The target was the HTH cro/C1-type domain-containing protein from Blastopirellula marina.

Target sequence: MRVRGEFLRLLREQQGWTQDQLADHAGYSDRLIRKAEAGGALHPDTIEVLADALSTETAPIFPEDLVTSPAAAVRSFVEAYRKKERQLVANFHTHLDDNVECFVAGDPEQIPFAGIWKTVDGFDSFWGSFFQLFSRPSKELYTPTVVTDGLTCIAIGQEQVELKDANQMTQSWVTIMFKFERGKIVKIDDFFDTAATAQIIREMRAKRQTPKSPET

Starting nanobody, numbered sequentially along the chain: QVQLQESGGGLVQAGGSLRLTCALSERSSDIFELGWFRQPPGKEREFVASLWVSNGVAHYTDSVKGRFTISRDNAENTLYLQMNSLKTEDTAVYYCAAVLIDSSGGKLTFDYWGQGTQVTVSS

Backbone model:
């Protein structure tokens, strides 16, 4: 299995260890540690021992954390979102912990999909609620920058959405933060221009509160 | 296609209470919003209350705030309007309505309506 060599190095350096000291603590050669930090392939048992050696009480490290690319998983999300939209979870769910928690910014009294969505089914329901209200008029615009820091990965990019039935569009920066544990996404935080979104929804609601006959 | 059927209307004295019921013919994931409208004698149909299906957040016209409560029973597939402290001005035909939006598009408008139920508040 190929290891995240840069992440392994980061964890070792946070402990204040040289490569020799990690090697001694884990019961391996310096050459094996150098191979691992260069992104070499290691036996699963070796990866398990290294994860244990690098764990602390406040920052546990699991074997999956050393081999699973957060950036690759987040790029898979971006692809699923761009291609499948409402159906994205069907193509992405294997990256999610069963008990994933998704936070969507905004006031639920102003934005119907704001708040906390729990589990894979909750995350899927959020996208159902979002795409009930909005469409993506510029399919090619959302091409976010993906930045990884250890077990956190962030997608930052511009997205344009159009409110259905209102011909109103807004474009803003969207920041989605993904937190990983044991090779799975356990938390998603979705931030966007909540003031602009709330304004558009408020205007839509006012228009709909004027009744229409079944024949209009 | 969702079909809506109101019940629970009738005659009630001012200060009294009444609960309207709207039975939905089927559960649909396309339902975005459920609402109550009313048409007073000689007036246009007007908004009373609505709720968003996704989160249950309710919205009310000012004249009914604190007196009326909209709620939904997902298990019974039923929408309610609890009307307390009724006034003669609340006399109207009350309509249940829905906004449906499917994945291919649609209008964010109340396009699905029941037949209405009469509420008469006597002084």
């Amino acid at each position: 299995m190929r290891v995240r060599g840069e992440f392994l190095r980061l964890l070792r350096e946070q402990q204040g260890w040289t490569q020799d000291q990690l090697a001694d603590h884990a019961g391996y050669s310096d050459r094996l540690i150098r191979k691992a930090e260069a992104g070499g392939a290691l036996h699963p048992d070796t990866i398990e021992v290294l994860a244990d050696a690098l764990s602390t009480e406040t920052a546990p490290i699991f074997p999956e954390d050393l081999v699973t690319s957060p950036a690759a998983a987040v790029r898979s999300f971006v692809e699923a979102y761009r291609k499948k939209e409402r159906q994205l979870v069907a193509n992405f769910h294997t990256h999610l912990d069963d008990n994933v928690e998704c936070f969507v910014a905004g006031d639920p009294e102003q934005i119907p999909f704001a708040g906390i969505w729990k589990t894979v089914d909750g995350f899927d329901s959020f996208w159902g609620s979002f795409f009930q209200l909005f469409s993506r008029p510029s399919k090619e615009l959302y091409t976010p920058t993906v930045v990884t820091d250890g077990l956190t990965c962030i997608a930052i990019g511009q997205e344009q959405v159009e409110l259905k039935d209102a011909n109103q569009m807004t474009q803003s920066w969207v920041t989605i933060m993904f937190k990983f544990e044991r090779g799975k996404i356990v938390k998603i935080d979705d931030f966007f221009d909540t003031a602009a979104t709330a304004q558009i929804i408020r205007e839509m609601r006012a228009k709909r509160q004027t009744p229409k006959s079944p024949e209009t | 296609q969702v079909q809506l059927q109101e019940s629970g209307g009738g005659l009630v004295q001012a200060g009294g209470s009444l609960r309207l019921t709207c039975a939905l013919s089927e559960r649909s994931s396309d339902i975005f919003e459920l609402g109550w409208f009313r048409q007073p004698p000689g007036k246009e149909r007007e908004f009373v209350a609505s709720l968003w299906v996704s989160n249950g957040v309710a919205h009310y016209t000012d004249s009914v705030k604190g007196r009326f409560t909209i709620s939904r029973d997902n298990a019974e597939n039923t929408l309610y309007l609890q009307m307390n402290s009724l006034k003669t001005e609340d006399t109207a035909v009350y309509y249940c309505a829905a906004v449906l939006i499917d994945s291919s598009g649609g209008k964010l408008t109340f396009d699905y309506w029941g037949q209405g139920t009469q509420v008469t508040v006597s002084s």

All structures and binding effects here are computational predictions, not measurements, and would need testing at the bench.

## Trial 1: positions 32 and 55

Changing the binder's phenylalanine 32 to glutamate in CDR1 and asparagine 55 to serine in CDR2 was predicted to diminish binding sharply. Phe32 had rested against the target's Pro112, Gln132, Leu133, Met204 and Arg208, while Asn55 hydrogen-bonded to the backbone of Pro108 and Pro112. The variant could not be placed reliably on the target. A charge would plausibly suit Phe32's largely greasy site poorly, but either change could have been responsible.

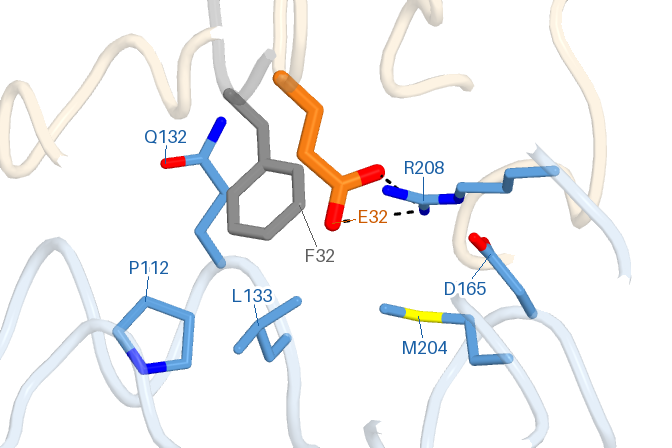
Phenylalanine 32 to glutamate near Pro112, Leu133 and Met204, with the old side chain gray, the new one orange and target residues blue. These views use one predicted model apiece and draw its polar contacts as dashes; the text counts only contacts that most of the models share.

## Trial 2: position 109

With threonine 109 to aspartate in CDR3, computed binding held steady. Both residues only grazed the target's Arg208, so the new acid gained no salt bridge. The binder's neighbouring Leu108 lost its backbone hydrogen bond to that arginine at no evident cost. The starting sequence remained the working design.

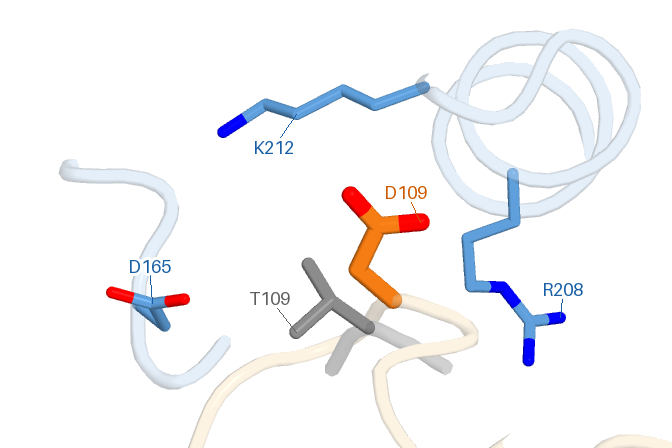
Threonine 109 to aspartate, with the target's Asp165, Arg208 and Lys212.

## Trial 3: positions 101 and 106

Two CDR3 changes, isoleucine 101 to threonine and glycine 106 to leucine, ranked about level with the working design. Threonine lay against the target's Gln132 as isoleucine had, and leucine, like glycine, hardly reached Lys164 and Asp165. The added hydrophobic bulk apparently found nothing to fill, and the binder's Phe32 lost contact with Met204. Neither change was kept.

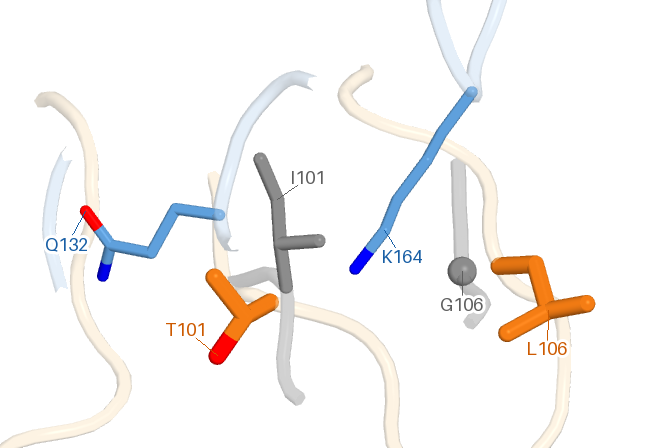
Isoleucine 101 to threonine and glycine 106 to leucine, beside the target's Gln132 and Lys164.

## Trial 4: positions 103 and 108

Serine 103 to tyrosine with leucine 108 to glutamate, both in CDR3, was expected neither to help nor to hurt. Glu108 gave up leucine's packing on the target's Leu133, Leu163 and Met204. Tyr103, where serine had made no lasting contact, reached Arg86 and Phe131 and formed a backbone hydrogen bond to Lys164. Binder residues Asp102 and Lys107 added backbone bonds too. Gains may have offset losses, and the pair was dropped.

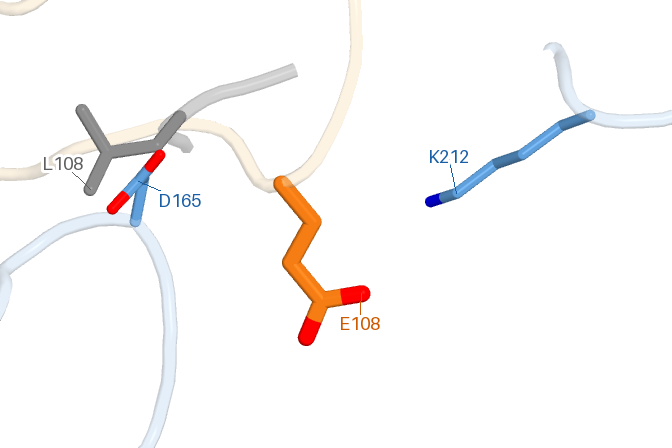
Leucine 108 to glutamate near the target's Asp165 and Lys212, with the old binder overlaid on the new pose.

## Trial 5: positions 108 and 109

Computed binding went up with leucine 108 to glycine and threonine 109 to serine. Gly108 retained a backbone hydrogen bond to the target's Arg208 but lost the one to Asp165, along with leucine's hydrophobic packing. Ser109 gained a hydrogen bond to Lys212. That bond or a more flexible CDR3 may have outweighed the losses, though the two changes were not tested separately. Both entered the working design.

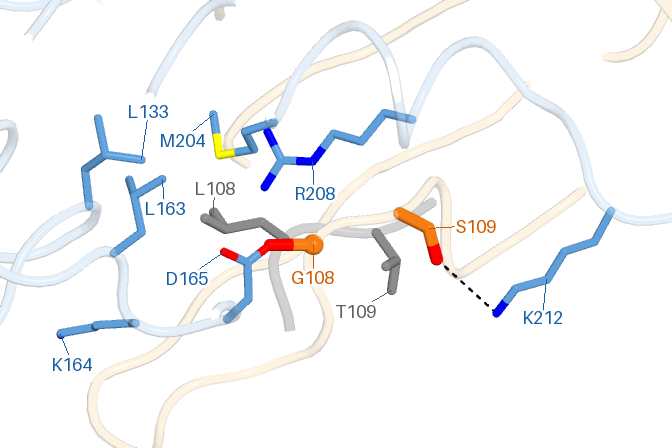
Leucine 108 to glycine and threonine 109 to serine, with the target's Leu133, Leu163, Met204, Arg208 and Lys212.

## Trial 6: positions 54 and 110

Serine 54 to leucine in CDR2, paired with phenylalanine 110 to valine in CDR3, ranked far worse. Leu54 traded a hydrogen bond to the target's Pro112 backbone for packing against Pro112, Phe113, Trp117 and Ser129. Val110 scarcely met Arg208, on which the aromatic ring had rested, and the binder's Asp30 and Phe32 lost contact with Gln132. Crowding at 54 or the missing ring could explain the drop. The pair was discarded.

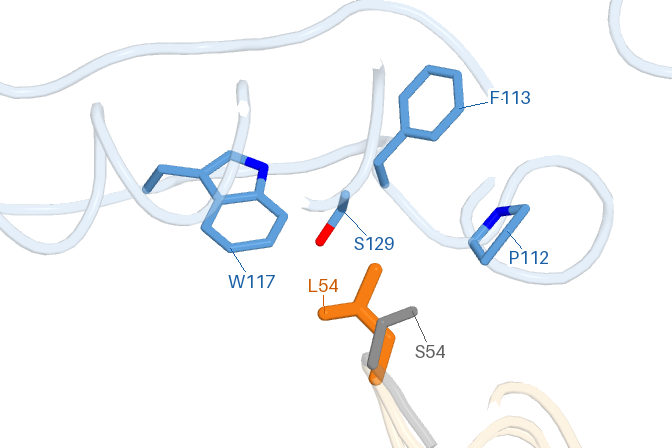
Serine 54 to leucine among the target's Pro112, Phe113, Trp117 and Ser129.

## Trial 7: positions 55 and 57

The CDR2 changes asparagine 55 to serine and valine 57 to isoleucine were expected to hurt badly. Asn55 had bonded to the target's backbone at Pro108 and Pro112, and Val57 had leaned on Glu109. No dependable pose emerged, so neither change was kept. Ser55 had now appeared in two such variants, hinting that it was too short to replace the amide, although it was never tried alone.

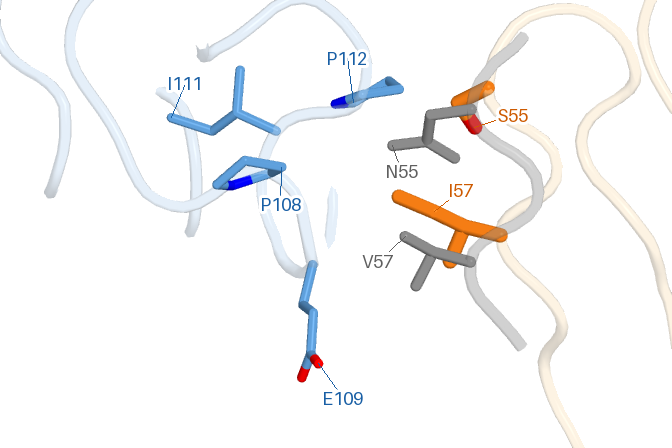
Asparagine 55 to serine and valine 57 to isoleucine, beside the target's Pro108, Glu109 and Pro112.

## Trial 8: positions 99 and 107

Valine 99 to isoleucine and lysine 107 to alanine, both in CDR3, were predicted to boost binding. Residue 99 switched from the target's Arg208 to Gln132. Whereas Lys107 had only brushed Asp165, Ala107 settled against Leu163 and Met204 and made a backbone-to-backbone hydrogen bond with Lys164. A small nonpolar residue plausibly let the loop sit closer to this hydrophobic patch.

Elsewhere, the binder's Phe32 exchanged Met204 for Ser129, Phe47 reached Arg208 and Ser54 reached Trp117, while Ser29 and Asp30 lost backbone bonds to Gln132. The credit belonged to the pair, and both changes were carried forward.

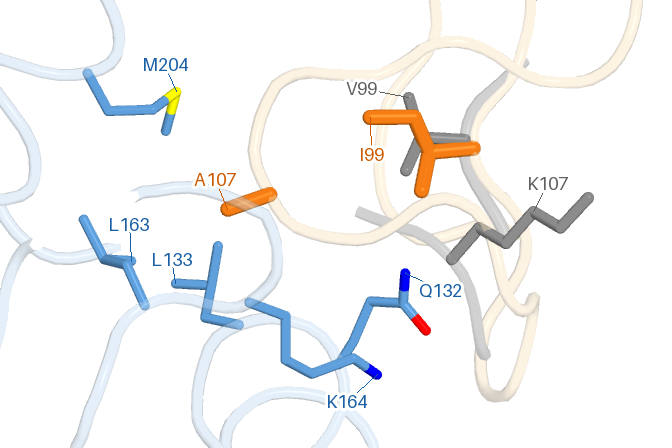
Lysine 107 to alanine and valine 99 to isoleucine near the target's Gln132, Leu163, Lys164 and Met204, with the old binder overlaid on the new pose.

## Trial 9: positions 54 and 105

Serine 54 to glycine with glycine 105 to threonine left computed binding essentially unchanged. Gly54 lost serine's contacts with the target's Pro112 and Trp117, and Thr105, in CDR3, stayed at the fringe near Lys164 and Asp165. The binder's Ser103 also lost a hydrogen bond to Gln132. Ser54's own hydrogen bond therefore seemed dispensable. The working design stayed as it was.

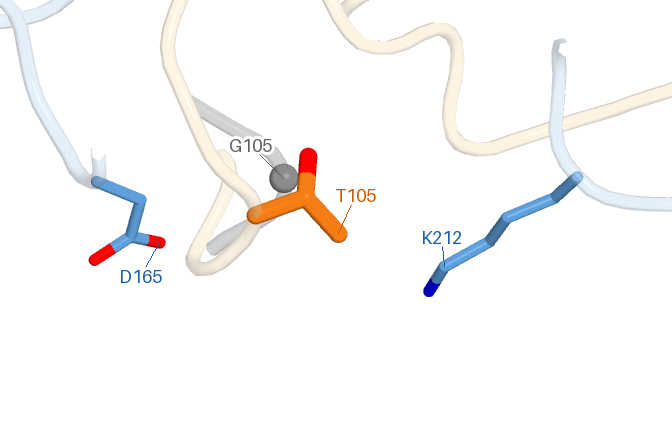
Glycine 105 to threonine, with the target's Asp165 and Lys212.

## Trial 10: position 53

On its own, valine 53 to alanine in CDR2 ranked better. Neither residue made a consistent contact with the target, so the contacts did not explain the gain. A smaller side chain may have helped the loop position its neighbours, Trp52 and Ser54. Ala53 joined the working design.

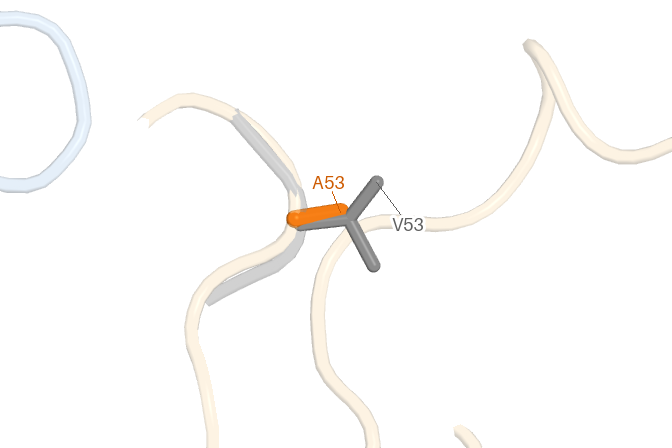
Valine 53 to alanine, with no target residue near enough to be drawn.

## Trial 11: positions 101 and 108

Computed binding went down with isoleucine 101 to proline and glycine 108 to leucine. Pro101 lost isoleucine's contact with the target's Gly128. The restored Leu108 packed against Leu133, Leu163, Lys164 and Met204, but the binder shifted, and its Phe32, Phe47 and Ser54 lost contacts gained in trial 8. Proline may have constrained the loop, or leucine may have competed with Ala107 for the same patch. Both changes were set aside.

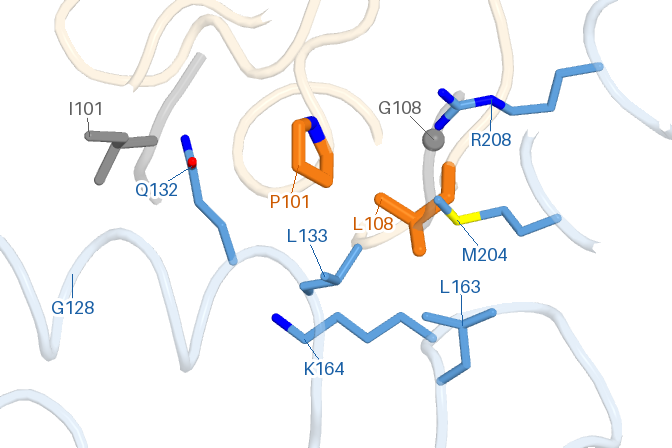
Glycine 108 to leucine and isoleucine 101 to proline, with the target's Gly128, Gln132, Leu133, Leu163 and Met204.

## Trial 12: positions 50 and 101

Serine 50 to glycine in CDR2, together with isoleucine 101 to valine, was predicted to diminish binding greatly. Gly50 could not make serine's hydrogen bond to the target's Arg208, and the binder's Ala107 lost its packing on Lys164. Val101 still touched Gly128, and threonine had been tolerated there earlier, so suspicion fell mainly on position 50, without proof. The pair was not adopted.

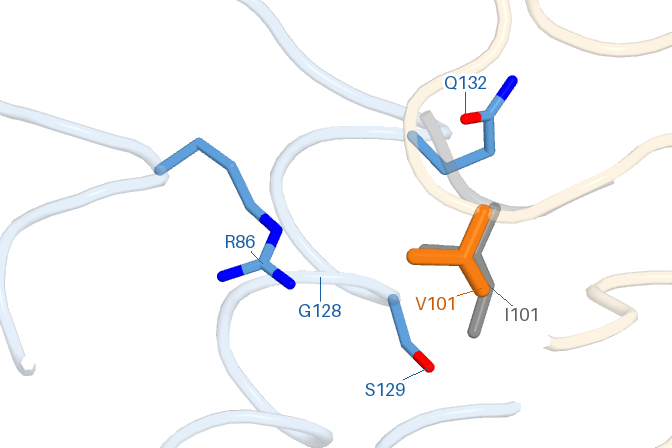
Isoleucine 101 to valine, with the target's Arg86, Gly128, Ser129 and Gln132.

## Trial 13: position 32

The single change phenylalanine 32 to isoleucine ranked far worse. The ring had spanned the target's Pro112, Ser129, Gln132 and Leu133, whereas isoleucine reached only Gln132. The pose moved, separating the binder's Trp52 from Gln110 and Ile111 and its Phe47 from Arg208, and new polar contacts with Arg205 did not compensate. Hydrophobicity alone seemed insufficient at a site that suited a broad, flat ring. Phe32 stayed.

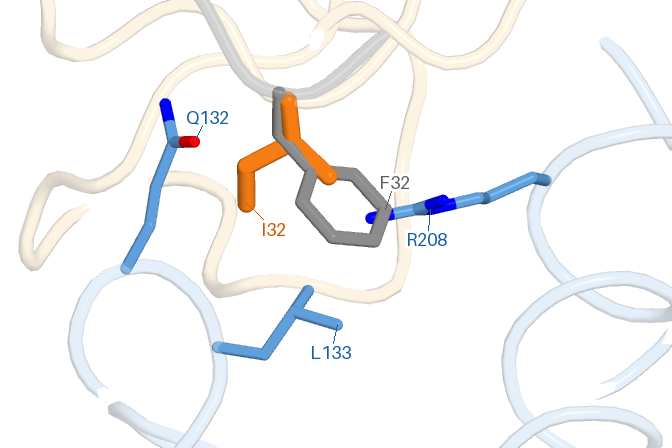
Phenylalanine 32 to isoleucine near the target's Gln132, Leu133 and Arg208, with the old binder overlaid on the new pose.

## Trial 14: position 54

Serine 54 to aspartate sent computed binding steeply down. Asp54 hydrogen-bonded to the target's Ser129 in place of serine's contacts with Pro112 and Trp117, and the binder's Ala107 lost its packing on Leu163 and Lys164. Since glycine had been tolerated, the likelier problem was the carboxylate itself, which is costly to shield from water and cannot donate a hydrogen bond to a backbone carbonyl. Serine was retained.

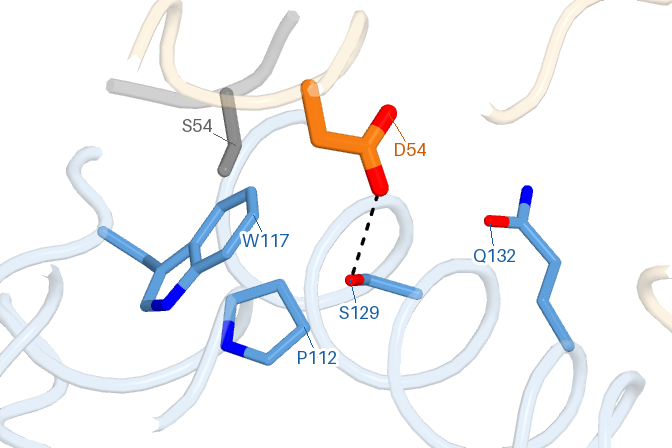
Serine 54 to aspartate among the target's Pro112, Trp117, Ser129 and Gln132.

## Trial 15: positions 54 and 55

Serine 54 to arginine with asparagine 55 to glutamine made little difference to the ranking. Arg54 kept contact with the target's Trp117 and bonded to the backbone of Ala114 and Ile116 instead of Pro112. Gln55 replaced asparagine's bond to Pro108 with bonds to the backbone of Pro112 and Ala114. This target loop apparently accepted long, flexible hydrogen-bond donors, but with no net gain the pair was left out.

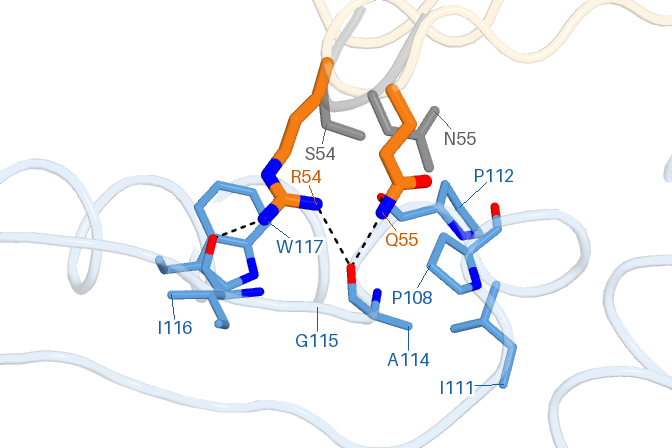
Asparagine 55 to glutamine and serine 54 to arginine along the target's Pro108, Pro112, Ala114, Ile116 and Trp117.

## Trial 16: positions 55 and 99

Asparagine 55 to arginine and isoleucine 99 to arginine were together expected to hurt severely. Arg55 left the target's Pro108 to bond with the backbone of Ala114 and Ile116 and lie against Gly115 and Trp117. Arg99 stayed on Gln132, adding a bond to its backbone, but brought a positive charge close to Lys164, on which the binder's Ala107 no longer packed. Repulsion was a plausible cause, though Arg55 could not be cleared. Neither change was kept.

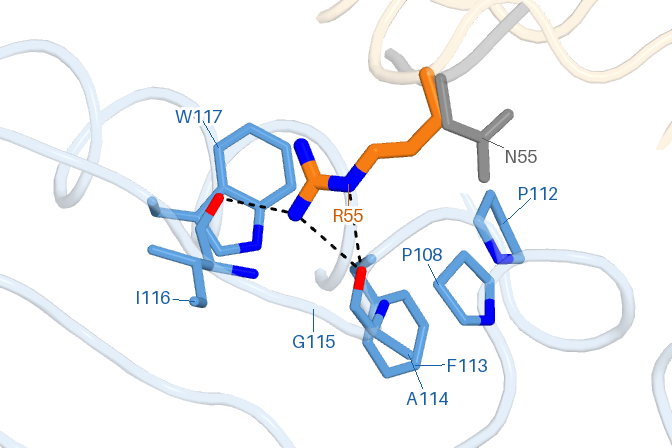
Asparagine 55 to arginine, with the target's Pro108, Ala114, Gly115, Ile116 and Trp117.

## Trial 17: positions 105 and 108

For glycine 105 to serine and glycine 108 to alanine, predicted binding was about the same. Residue 105 moved its backbone hydrogen bond from the target's Lys164 to Gln132, and Ala108 packed on Met204, which glycine had only skimmed. The binder's Asp102 and Ser103 gained contacts, but Ala107 lost its hold on Leu163 and Lys164. The loop seemed to have swapped one arrangement for a comparable one, and both glycines stayed.

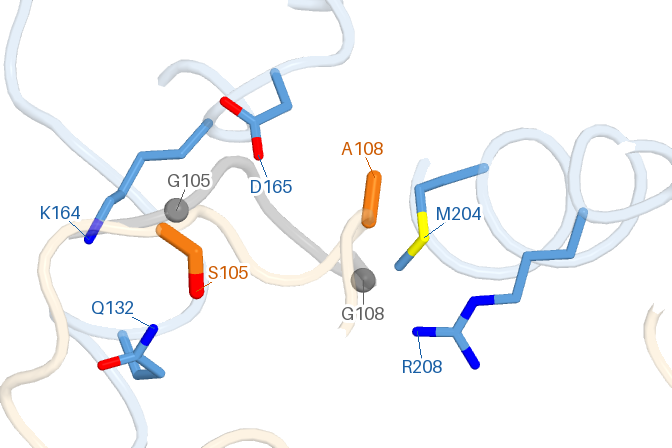
Glycine 108 to alanine and glycine 105 to serine, with the target's Gln132, Lys164 and Met204.

## The resulting design

The best design was the one from trial 10, carrying Ala53, Ile99, Ala107, Gly108 and Ser109. It ranked far better than the start, and its interface was predicted with confidence.

Final sequence: QVQLQESGGGLVQAGGSLRLTCALSERSSDIFELGWFRQPPGKEREFVASLWASNGVAHYTDSVKGRFTISRDNAENTLYLQMNSLKTEDTAVYYCAAILIDSSGGAGSFDYWGQGTQVTVSS

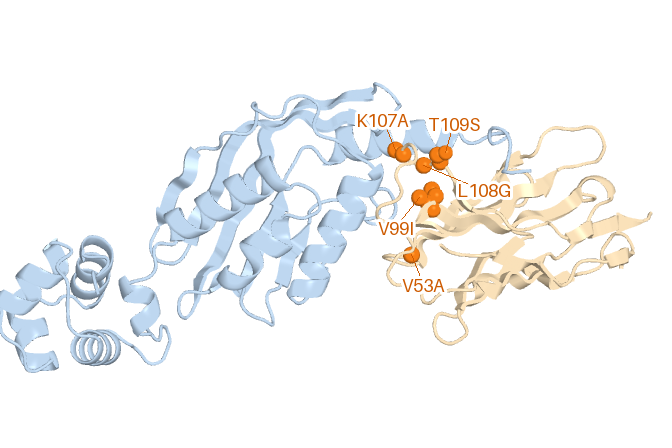
The whole final complex, with the target pale blue, the binder pale orange and side chains that differ from the start as orange spheres.

## What the predictions favored

The predictions favored an aromatic ring at binder position 32, against the target's Pro112, Ser129, Gln132 and Leu133. The binder's Trp52, never varied, covered target residues 109 to 112, Ile201 and Arg205. The target's Arg208 was held by a salt bridge from Glu33, a hydrogen bond from Ser50 and the rings of Phe47 and Phe110.

Along the target's Pro108 to Trp117 loop, the favored binder residues were a small alanine at 53, serine at 54 and an amide at 55, with glycine or arginine tolerated at 54 in paired changes. In CDR3, the preferred combination was an uncharged isoleucine at 99 and small residues at 107 to 109. Ala107 lay against the target's Leu133, Leu163 and Lys164, backbone hydrogen bonds tied the loop to Lys164, and the binder's Asp102 paired with Arg86.

The clearest changes to avoid, each tested alone, were isoleucine at 32 and aspartate at 54. Paired trials also cautioned against glutamate at 32, glycine at 50, leucine at 54, serine at 55, arginine at 99 and valine at 110. Extra contacts alone were a poor guide, as several variants gained them while disturbing others and ranked worse.